# Side-chain replacements in a nanobody against ribosomal protein bS20

The target was the bacterial small ribosomal subunit protein bS20: MANTKQAKKRVRQAEKHRQHNASMRSMLRTYIKKVAAAITTGDQQVALSALREATPVIDSMVNKKIIHRNKAARHKSRLTAHIKKMGEQSSAAASK

The starting binder was this nanobody, numbered sequentially along its chain: EVQLVESGGGLVQAGGSLRLSCVASGIISRFVFIAWYRQPPGNERDWVATIAGSVAVYADSVKGRFTVSRDNAKNTLYLQMNSLEPEDTATYYCWDDDNDIWGQGTLVTVSS

In silico complex, binder last:
Amino acid sequence: MANTKQAKKRVRQAEKHRQHNASMRSMLRTYIKKVAAAITTGDQQVALSALREATPVIDSMVNKKIIHRNKAARHKSRLTAHIKKMGEQSSAAASK
Amino acid sequence: EVQLVESGGGLVQAGGSLRLSCVASGIISRFVFIAWYRQPPGNERDWVATIAGSVAVYADSVKGRFTVSRDNAKNTLYLQMNSLEPEDTATYYCWDDDNDIWGQGTLVTVSS
């Protein structure tokens, strides 16, 4: 094959997709860290707000096939359960 | 229909700063992934930064120098460029990732 235009186009397209996917994964990590940081403040409403902001981003990553839906569901479930426990722990502390 | 229009480009000396704007016509969710790309003369478009919600991520070549922000009330994305270098010379585009819509571009020229 003497003409390599298609091969050069594929290399540039693959590199563009790699950079785009790397930016999306970095975005996901940043949103997960924001929710985790909000949980460590001990303020349930701050943590709920952070999760509400992260949720549509995580869902978009599944739609873009950046992460598997099972992984996304596990992230959301774990964060939700942790935030729910914050409310139960706060209530219990107040009653003591 | 969503359209994106970049502005704020111009000629600036090395070490200088410039702020670009990207205005969206139409309704865009604040969680839409919008990116800045740049195309140096005679080269392909390179990724610069992406924002979704209140979070932005940057290419290594611009980290610490460029900042993306969004004003949802004005449907406007900003790119603050500091410590500009001649290699930052390019046409800068904003891109709506979800709809695959590009703006027309704004030229930034950094002279030494």
């Amino acid at each position: 094959m003497a003409n390599t235009k298609q091969a050069k186009k594929r290399v540039r397209q693959a590199e563009k997709h790699r950079q785009h996917n790397a930016s999306m994964r970095s975005m996901l990590r940043t949103y997960i860290k924001k929710v985790a940081a909000a949980i460590t403040t001990g303020d349930q409403q701050v943590a709920l707000s952070a999760l509400r902001e992260a949720t549509p981003v995580i869902d978009s990553m599944v739609n873009k096939k950046i992460i598997h839906r099972n992984k996304a569901a596990r992230h959301k479930s774990r964060l939700t359960a942790h935030i729910k426990k914050m409310g139960e722990q706060s209530s219990a502390a107040a009653s003591k | 229909e969503v359209q994106l229009v970049e502005s704020g480009g111009g000629l600036v000396q090395a070490g200088g700063s410039l702020r670009l704007s990207c205005v969206a016509s139409g309704i865009i969710s604040r969680f839409v992934f919008i990116a800045w790309y740049r195309q140096p003369p005679g080269n392909e478009r390179d990724w610069v930064a992406t924002i979704a919600g209140s979070v932005a991520v940057y290419a290594d070549s611009v980290k610490g120098r460029f900042t993306v922000s969004r004003d949802n009330a004005k449907n406007t994305l900003y790119l603050q460029m500091n410590s500009l270098e001649p290699e930052d010379t390019a046409t800068y585009y904003c891109w709506d990732d979800d709809n695959d819509i590009w703006g027309q571009g704004t030229l930034v020229t950094v002279s030494s």

All structures and effects were computed rather than measured, with each effect drawn from a comparison of predicted interfaces.

## Glycine 53 to proline and valine 55 to isoleucine

The first mutant changed glycine 53 to proline and valine 55 to isoleucine, both in the binder's CDR2 loop, and was predicted to destabilize the complex. In the parent, meaning the best design so far, Gly53 had grazed the target's Tyr31 and Glu53, while Val55 lay against Met27, Thr30 and Tyr31. The mutant could not be placed reliably, so either a stiffer backbone or added bulk may have been responsible.

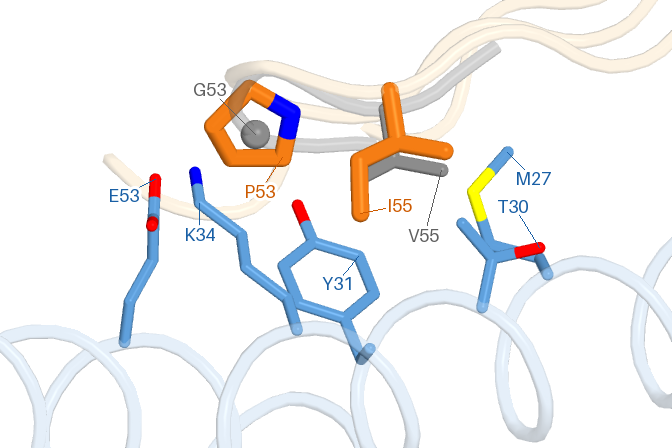
Glycine 53 to proline and valine 55 to isoleucine, with old side chains gray, new ones orange, and target Met27, Thr30, Tyr31 and Glu53 blue. In every panel, a dashed line is a polar contact in that particular model; the text counts only contacts that most of the models share.

## Alanine 52 to threonine and valine 55 to phenylalanine

Changing alanine 52 to threonine and valine 55 to phenylalanine was predicted to destabilize the complex severely. The parent's Ala52 had rested on target Met27 and made a backbone hydrogen bond to Tyr31, residues that Val55 also touched. No dependable pose emerged, perhaps because larger CDR2 side chains crowded this patch.

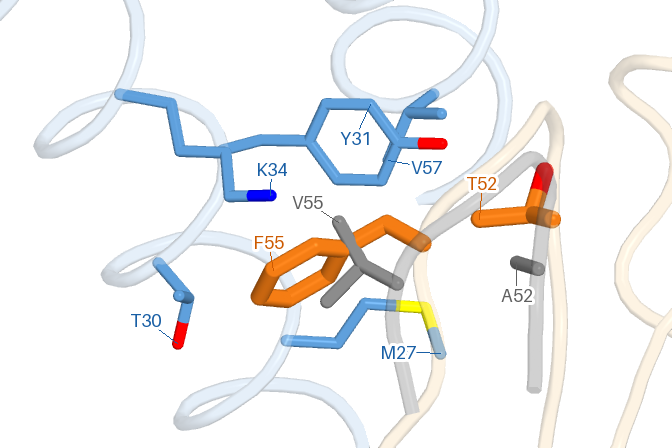
Alanine 52 to threonine and valine 55 to phenylalanine, with target Met27, Thr30 and Tyr31.

## Phenylalanine 33 to methionine and valine 57 to isoleucine

A large destabilization was predicted for phenylalanine 33 to methionine in CDR1 with valine 57 to isoleucine in CDR2. The Phe33 ring had covered a largely hydrophobic target surface made of Met24, Met27, Val57, Ser60, Met61 and Lys64. The binder's own Val57 had met target Ser23 and Met27. Flexible methionine may have been a poor substitute for a flat ring, but the pose was uncertain and the replacements were not separated.

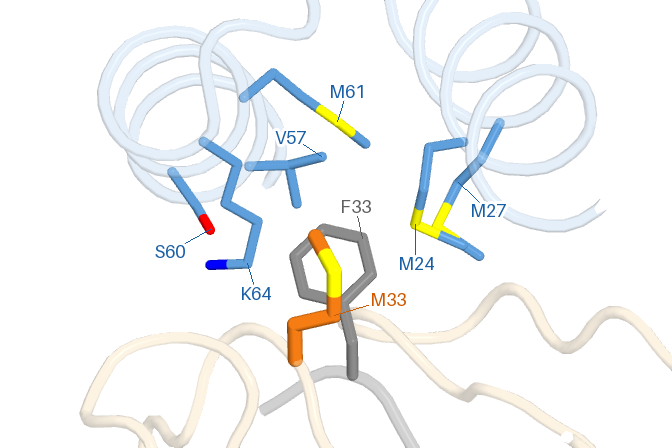
Phenylalanine 33 to methionine, with target Met24, Met27, Val57 and Met61.

## Phenylalanine 31 to tryptophan

Phenylalanine 31 to tryptophan, in CDR1, was predicted to destabilize the complex. The original ring had leaned on target Glu53 and Pro56. The larger indole may not have fitted there, although its contacts could not be established.

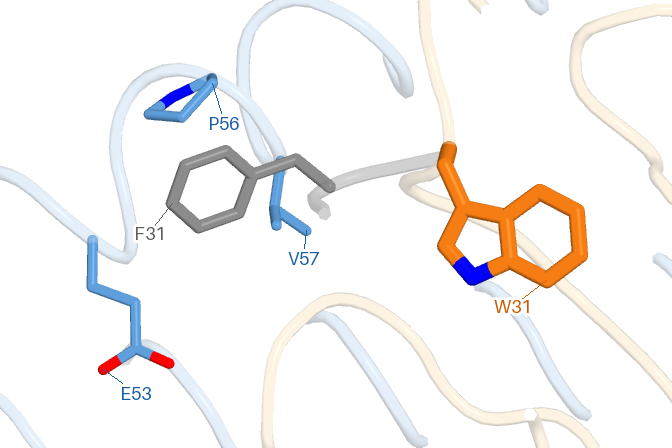
Phenylalanine 31 to tryptophan, laid onto the parent's pose, with target Glu53, Pro56 and Val57.

## Phenylalanine 33 to valine and threonine 50 to arginine

Pairing phenylalanine 33 to valine with threonine 50 to arginine destabilized the modelled complex. Valine offered less surface to the target's hydrophobic patch, and arginine put a long, charged chain where Thr50, in CDR2, had only brushed target Met27. Either could have hurt, and the mutant's position on the target remained unclear.

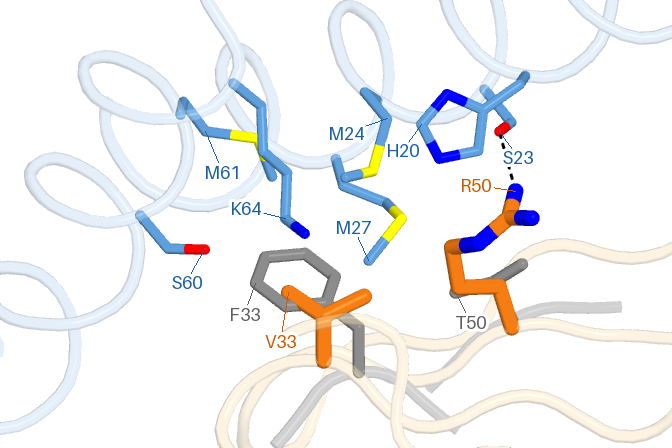
Phenylalanine 33 to valine and threonine 50 to arginine, with target Met24, Met27 and Met61.

## Phenylalanine 31 to isoleucine

Phenylalanine 31 to isoleucine left the predicted stability essentially unchanged, and the parent was kept. Ile31 gave up the contacts with target Glu53 and Pro56 and formed no lasting new ones, while binder Ala52 gained a contact with target Val57. The ring therefore seemed dispensable, even though enlarging it had been costly.

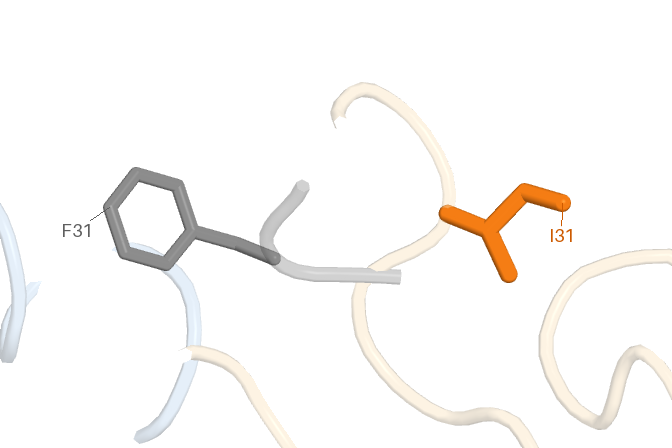
Phenylalanine 31 to isoleucine, with the parent laid onto the new pose and no target residue near enough to draw.

## Valine 55 to phenylalanine and tryptophan 95 to leucine

Valine 55 to phenylalanine, combined with tryptophan 95 to leucine in CDR3, was predicted to destabilize the complex greatly. No trustworthy arrangement was found. Since Trp95 had made no consistent target contact, the likelier cause was a bulky ring where valine had fitted against target Met27, Thr30 and Tyr31.

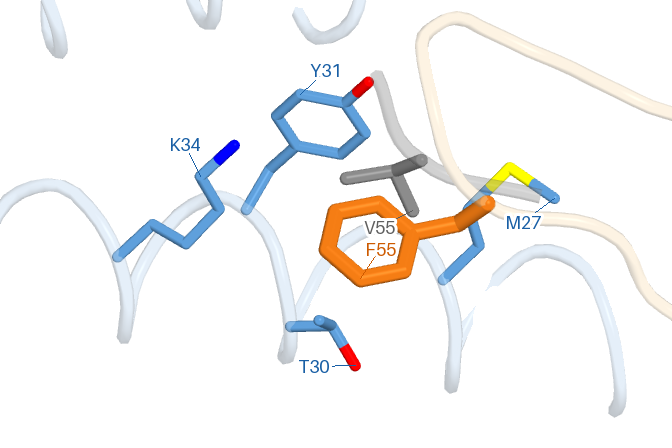
Valine 55 to phenylalanine, with target Met27, Thr30, Tyr31 and Lys34.

## Valine 57 to leucine

On its own, valine 57 to leucine in the binder sharply destabilized the predicted complex. Valine had sat against target Ser23 and Met27, whereas the mutant had no well-defined pose. Leucine is longer and branches farther from the backbone, which suggested that shape mattered here beyond hydrophobicity.

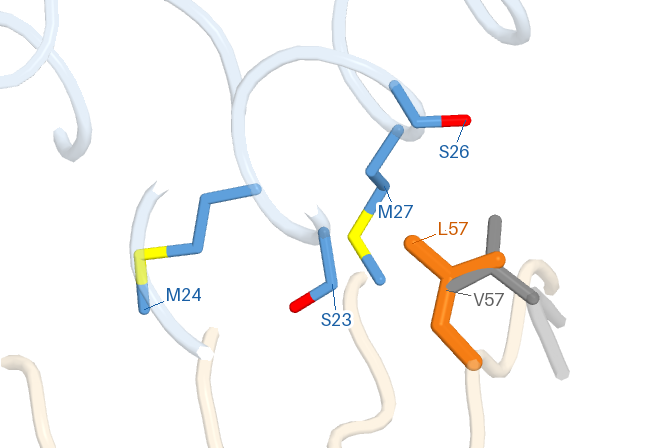
Valine 57 to leucine, with target Ser23, Met24, Ser26 and Met27.

## Alanine 52 to phenylalanine

Alanine 52 to phenylalanine was predicted to be strongly destabilizing. The mutant's contacts were unresolved, but a ring in place of the methyl group against target Met27 could have pushed CDR2 too far away to keep its backbone hydrogen bond to Tyr31.

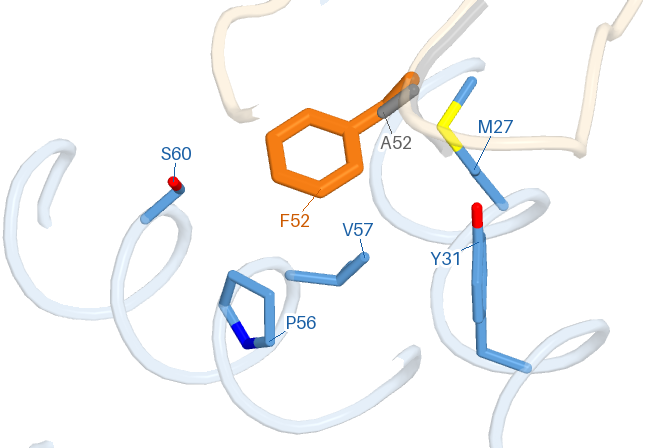
Alanine 52 to phenylalanine, with target Met27, Tyr31, Pro56 and Val57.

## Glycine 53 to arginine and tryptophan 95 to asparagine

Glycine 53 to arginine with tryptophan 95 to asparagine was predicted to stabilize the complex, and this mutant became the parent. Where glycine had hardly reached the target, Arg53 lay along its Glu53, Pro56 and Val57. Binder Ala52 also gained contact with target Val57, and binder Val55 a backbone hydrogen bond to Tyr31.

Arginine's long chain and its positive charge near a glutamate plausibly helped, though no salt bridge was seen. Asn95, like the tryptophan, made no persistent target contact, but neither replacement was tested alone, so neither could take the credit.

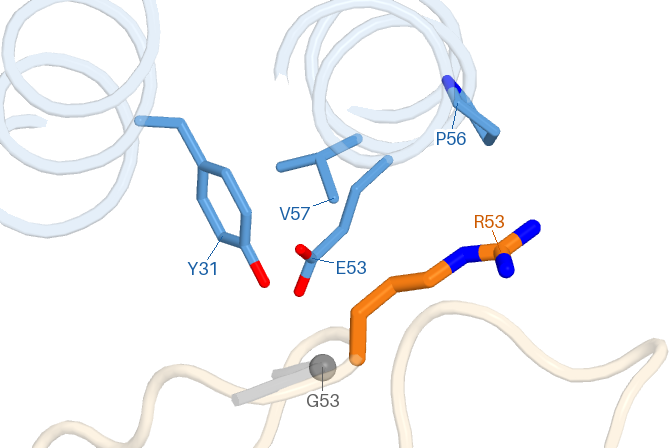
Glycine 53 to arginine, with target Tyr31, Glu53, Pro56 and Val57.

## Threonine 50 to serine and valine 57 to leucine

In the new parent, threonine 50 to serine with valine 57 to leucine was predicted to destabilize the complex heavily. Thr50 had by now settled against target Met24 and Met27, and serine lacked its methyl group. The mutant gave no reliable pose, but leucine, replacing the valine against target Ser23 and Met27, had already been damaging alone and may have been explanation enough.

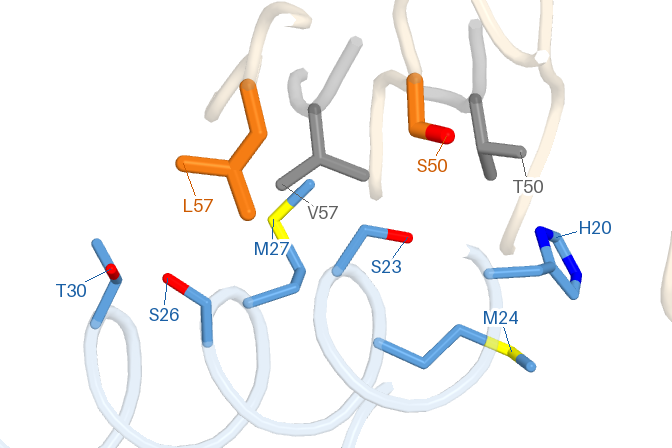
Threonine 50 to serine and valine 57 to leucine, with target Ser23, Met24 and Met27.

## Isoleucine 51 to serine

Isoleucine 51 to serine, in CDR2, destabilized the computed complex. Isoleucine had only skimmed target Met27, and serine held no regular contact, so the interface explained little. The isoleucine may instead have supported the loop from within the nanobody.

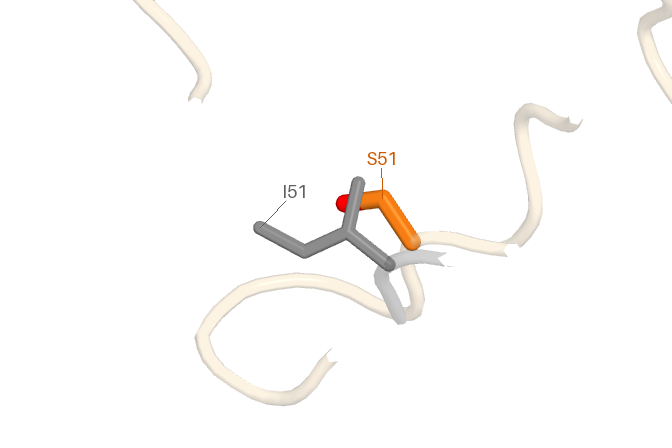
Isoleucine 51 to serine, with no target residue close enough to show.

## Valine 32 to methionine and threonine 50 to tyrosine

The prediction for valine 32 to methionine, in CDR1, with threonine 50 to tyrosine was a destabilized complex. Val32 had touched target Pro56 and Val57, but methionine kept only Pro56. Tyr50 retained target Met24 and traded Met27 for His20, while binder Val55 also lost Met27. Poorer coverage of that methionine may have contributed.

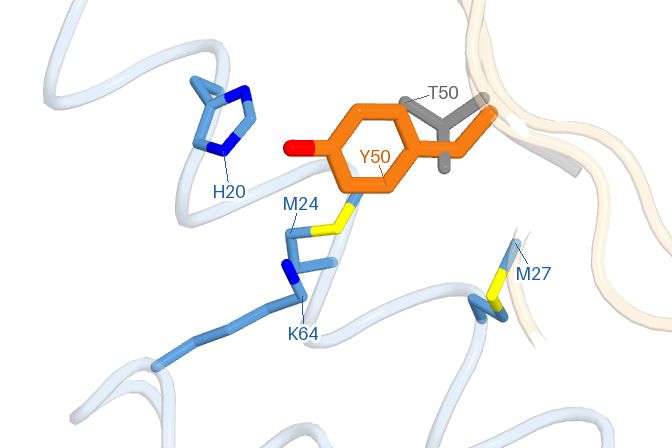
Threonine 50 to tyrosine, with target His20, Met24, Met27 and Lys64.

## Valine 32 to leucine

Valine 32 to leucine was predicted to stabilize the complex and was carried forward into the parent. Leucine touched target Pro56 and Val57, just as valine had. The binder's framework Glu44 gained a hydrogen bond to target Gln13, while Phe33 lost target Met24, and Ala52 and Arg53 both lost target Val57. Leucine may have filled its hydrophobic site better, but the contacts alone did not explain the gain.

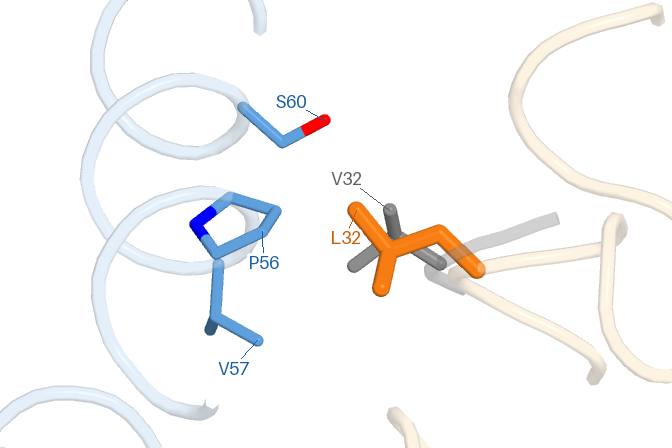
Valine 32 to leucine, with target Pro56, Val57 and Ser60.

## Leucine 32 to phenylalanine and alanine 52 to valine

Together, leucine 32 to phenylalanine and alanine 52 to valine were predicted to destabilize the complex greatly. Both positions kept their contacts, and Val52 added target Val57. However, binder Phe33 exchanged target Met27 for Met24, and binder Ser54 lost its hydrogen bond to Glu53. The extra bulk appeared to disturb neighbouring interactions.

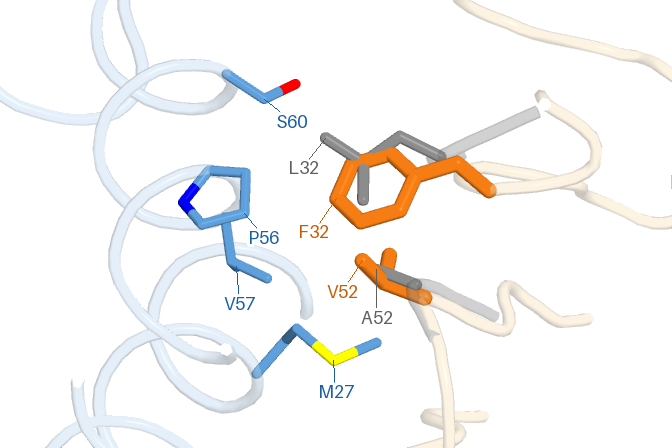
Leucine 32 to phenylalanine and alanine 52 to valine, with target Met27, Pro56 and Val57.

## Alanine 52 to phenylalanine in the updated parent

Repeated alongside Leu32, Arg53 and Asn95, alanine 52 to phenylalanine again brought a large predicted destabilization. Alanine's fit against target Met27 and Tyr31 gave way to an uncertain pose. Every mutant enlarging this residue had fared badly, consistent with a tight space.

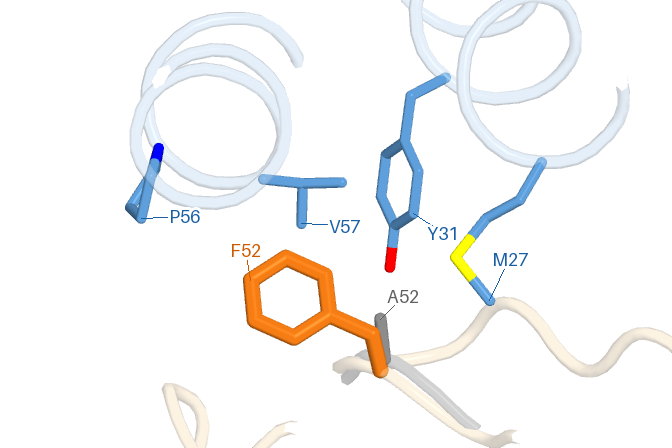
Alanine 52 to phenylalanine, laid onto the parent's pose, with target Met27, Tyr31, Pro56 and Val57.

## Valine 57 to tyrosine

Changing the binder's valine 57 to tyrosine was predicted to destabilize the complex severely. The nanobody could no longer be positioned with confidence, possibly because the helical surface at target Ser23 and Met27 suited compact valine better than a long, polar-tipped ring.

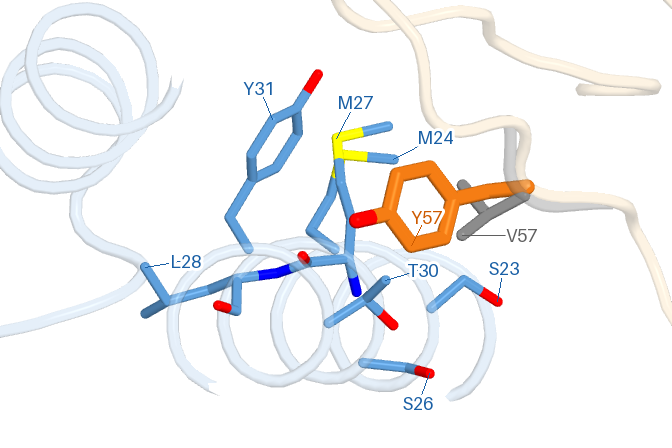
Valine 57 to tyrosine, laid onto the parent's pose, with target Ser23, Ser26, Met27 and Thr30.

## Valine 57 to phenylalanine and tyrosine 58 to histidine

Valine 57 to phenylalanine with tyrosine 58 to histidine, both in CDR2, strongly destabilized the modelled complex. Phe57 kept target Ser23 and Met27 and added Ser26, while His58 lost tyrosine's faint touch on Ser23. Elsewhere, binder Phe33 gained target Met24, Trp47 gained Gln19, and Thr50 moved from Met24 to Met27. These new contacts may have reflected a nanobody nudged out of its preferred fit.

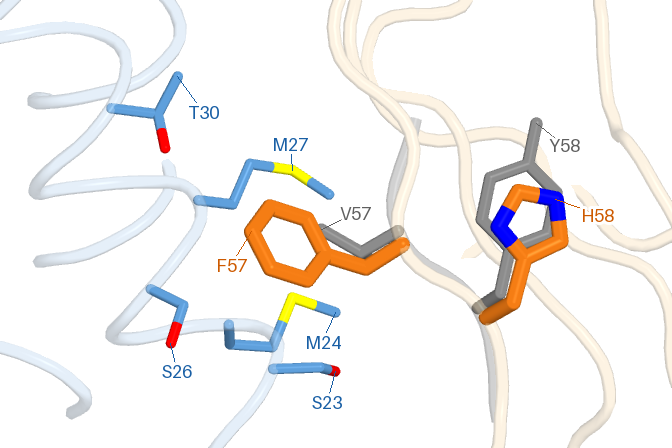
Valine 57 to phenylalanine and tyrosine 58 to histidine, with target Ser23, Ser26 and Met27.

## The resulting design and what the target favored

The best design overall carried valine 32 to leucine, glycine 53 to arginine and tryptophan 95 to asparagine: EVQLVESGGGLVQAGGSLRLSCVASGIISRFLFIAWYRQPPGNERDWVATIARSVAVYADSVKGRFTVSRDNAKNTLYLQMNSLEPEDTATYYCNDDDNDIWGQGTLVTVSS

Together, these replacements were predicted to stabilize the complex greatly relative to the start, with moderate confidence in the modelled interface.

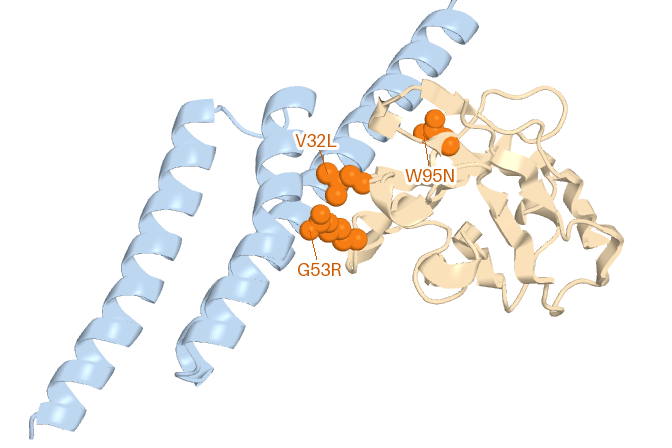
The whole final complex, with the target pale blue, the binder pale orange and side chains that differ from the start as orange spheres.

The predictions favored a close hydrophobic fit to the target's helices. In CDR1, that meant leucine at 32 against target Pro56 and Val57, and the Phe33 ring across Met27, Val57, Ser60, Met61 and Lys64. In CDR2, it meant compact side chains, with Ala52, Val55 and Val57 around target Met27 and Thr50 against Met24. Arg53 and Asn95 were favored as a pair, although neither was among the final design's main contacts.

Polar contacts, never varied directly, bordered this core. Binder Ser54 hydrogen-bonded to target Tyr31, Lys34 and Glu53. Acidic binder residues formed salt bridges with target lysines: Glu44 with Lys9, Asp46 with Lys16, and Asp97 and Asp98 with Lys64. The framework's Trp47, also unvaried, rested on target His20 and Ser23.

Above all, the predictions argued against enlarging binder positions 52 and 57. They also disfavored tryptophan at 31 and serine at 51 and, from paired replacements only, more bulk at 50 or 55 or loss of the ring at 33. They favored keeping the side chains around target Met27 as they were and adding modest reach toward target Pro56.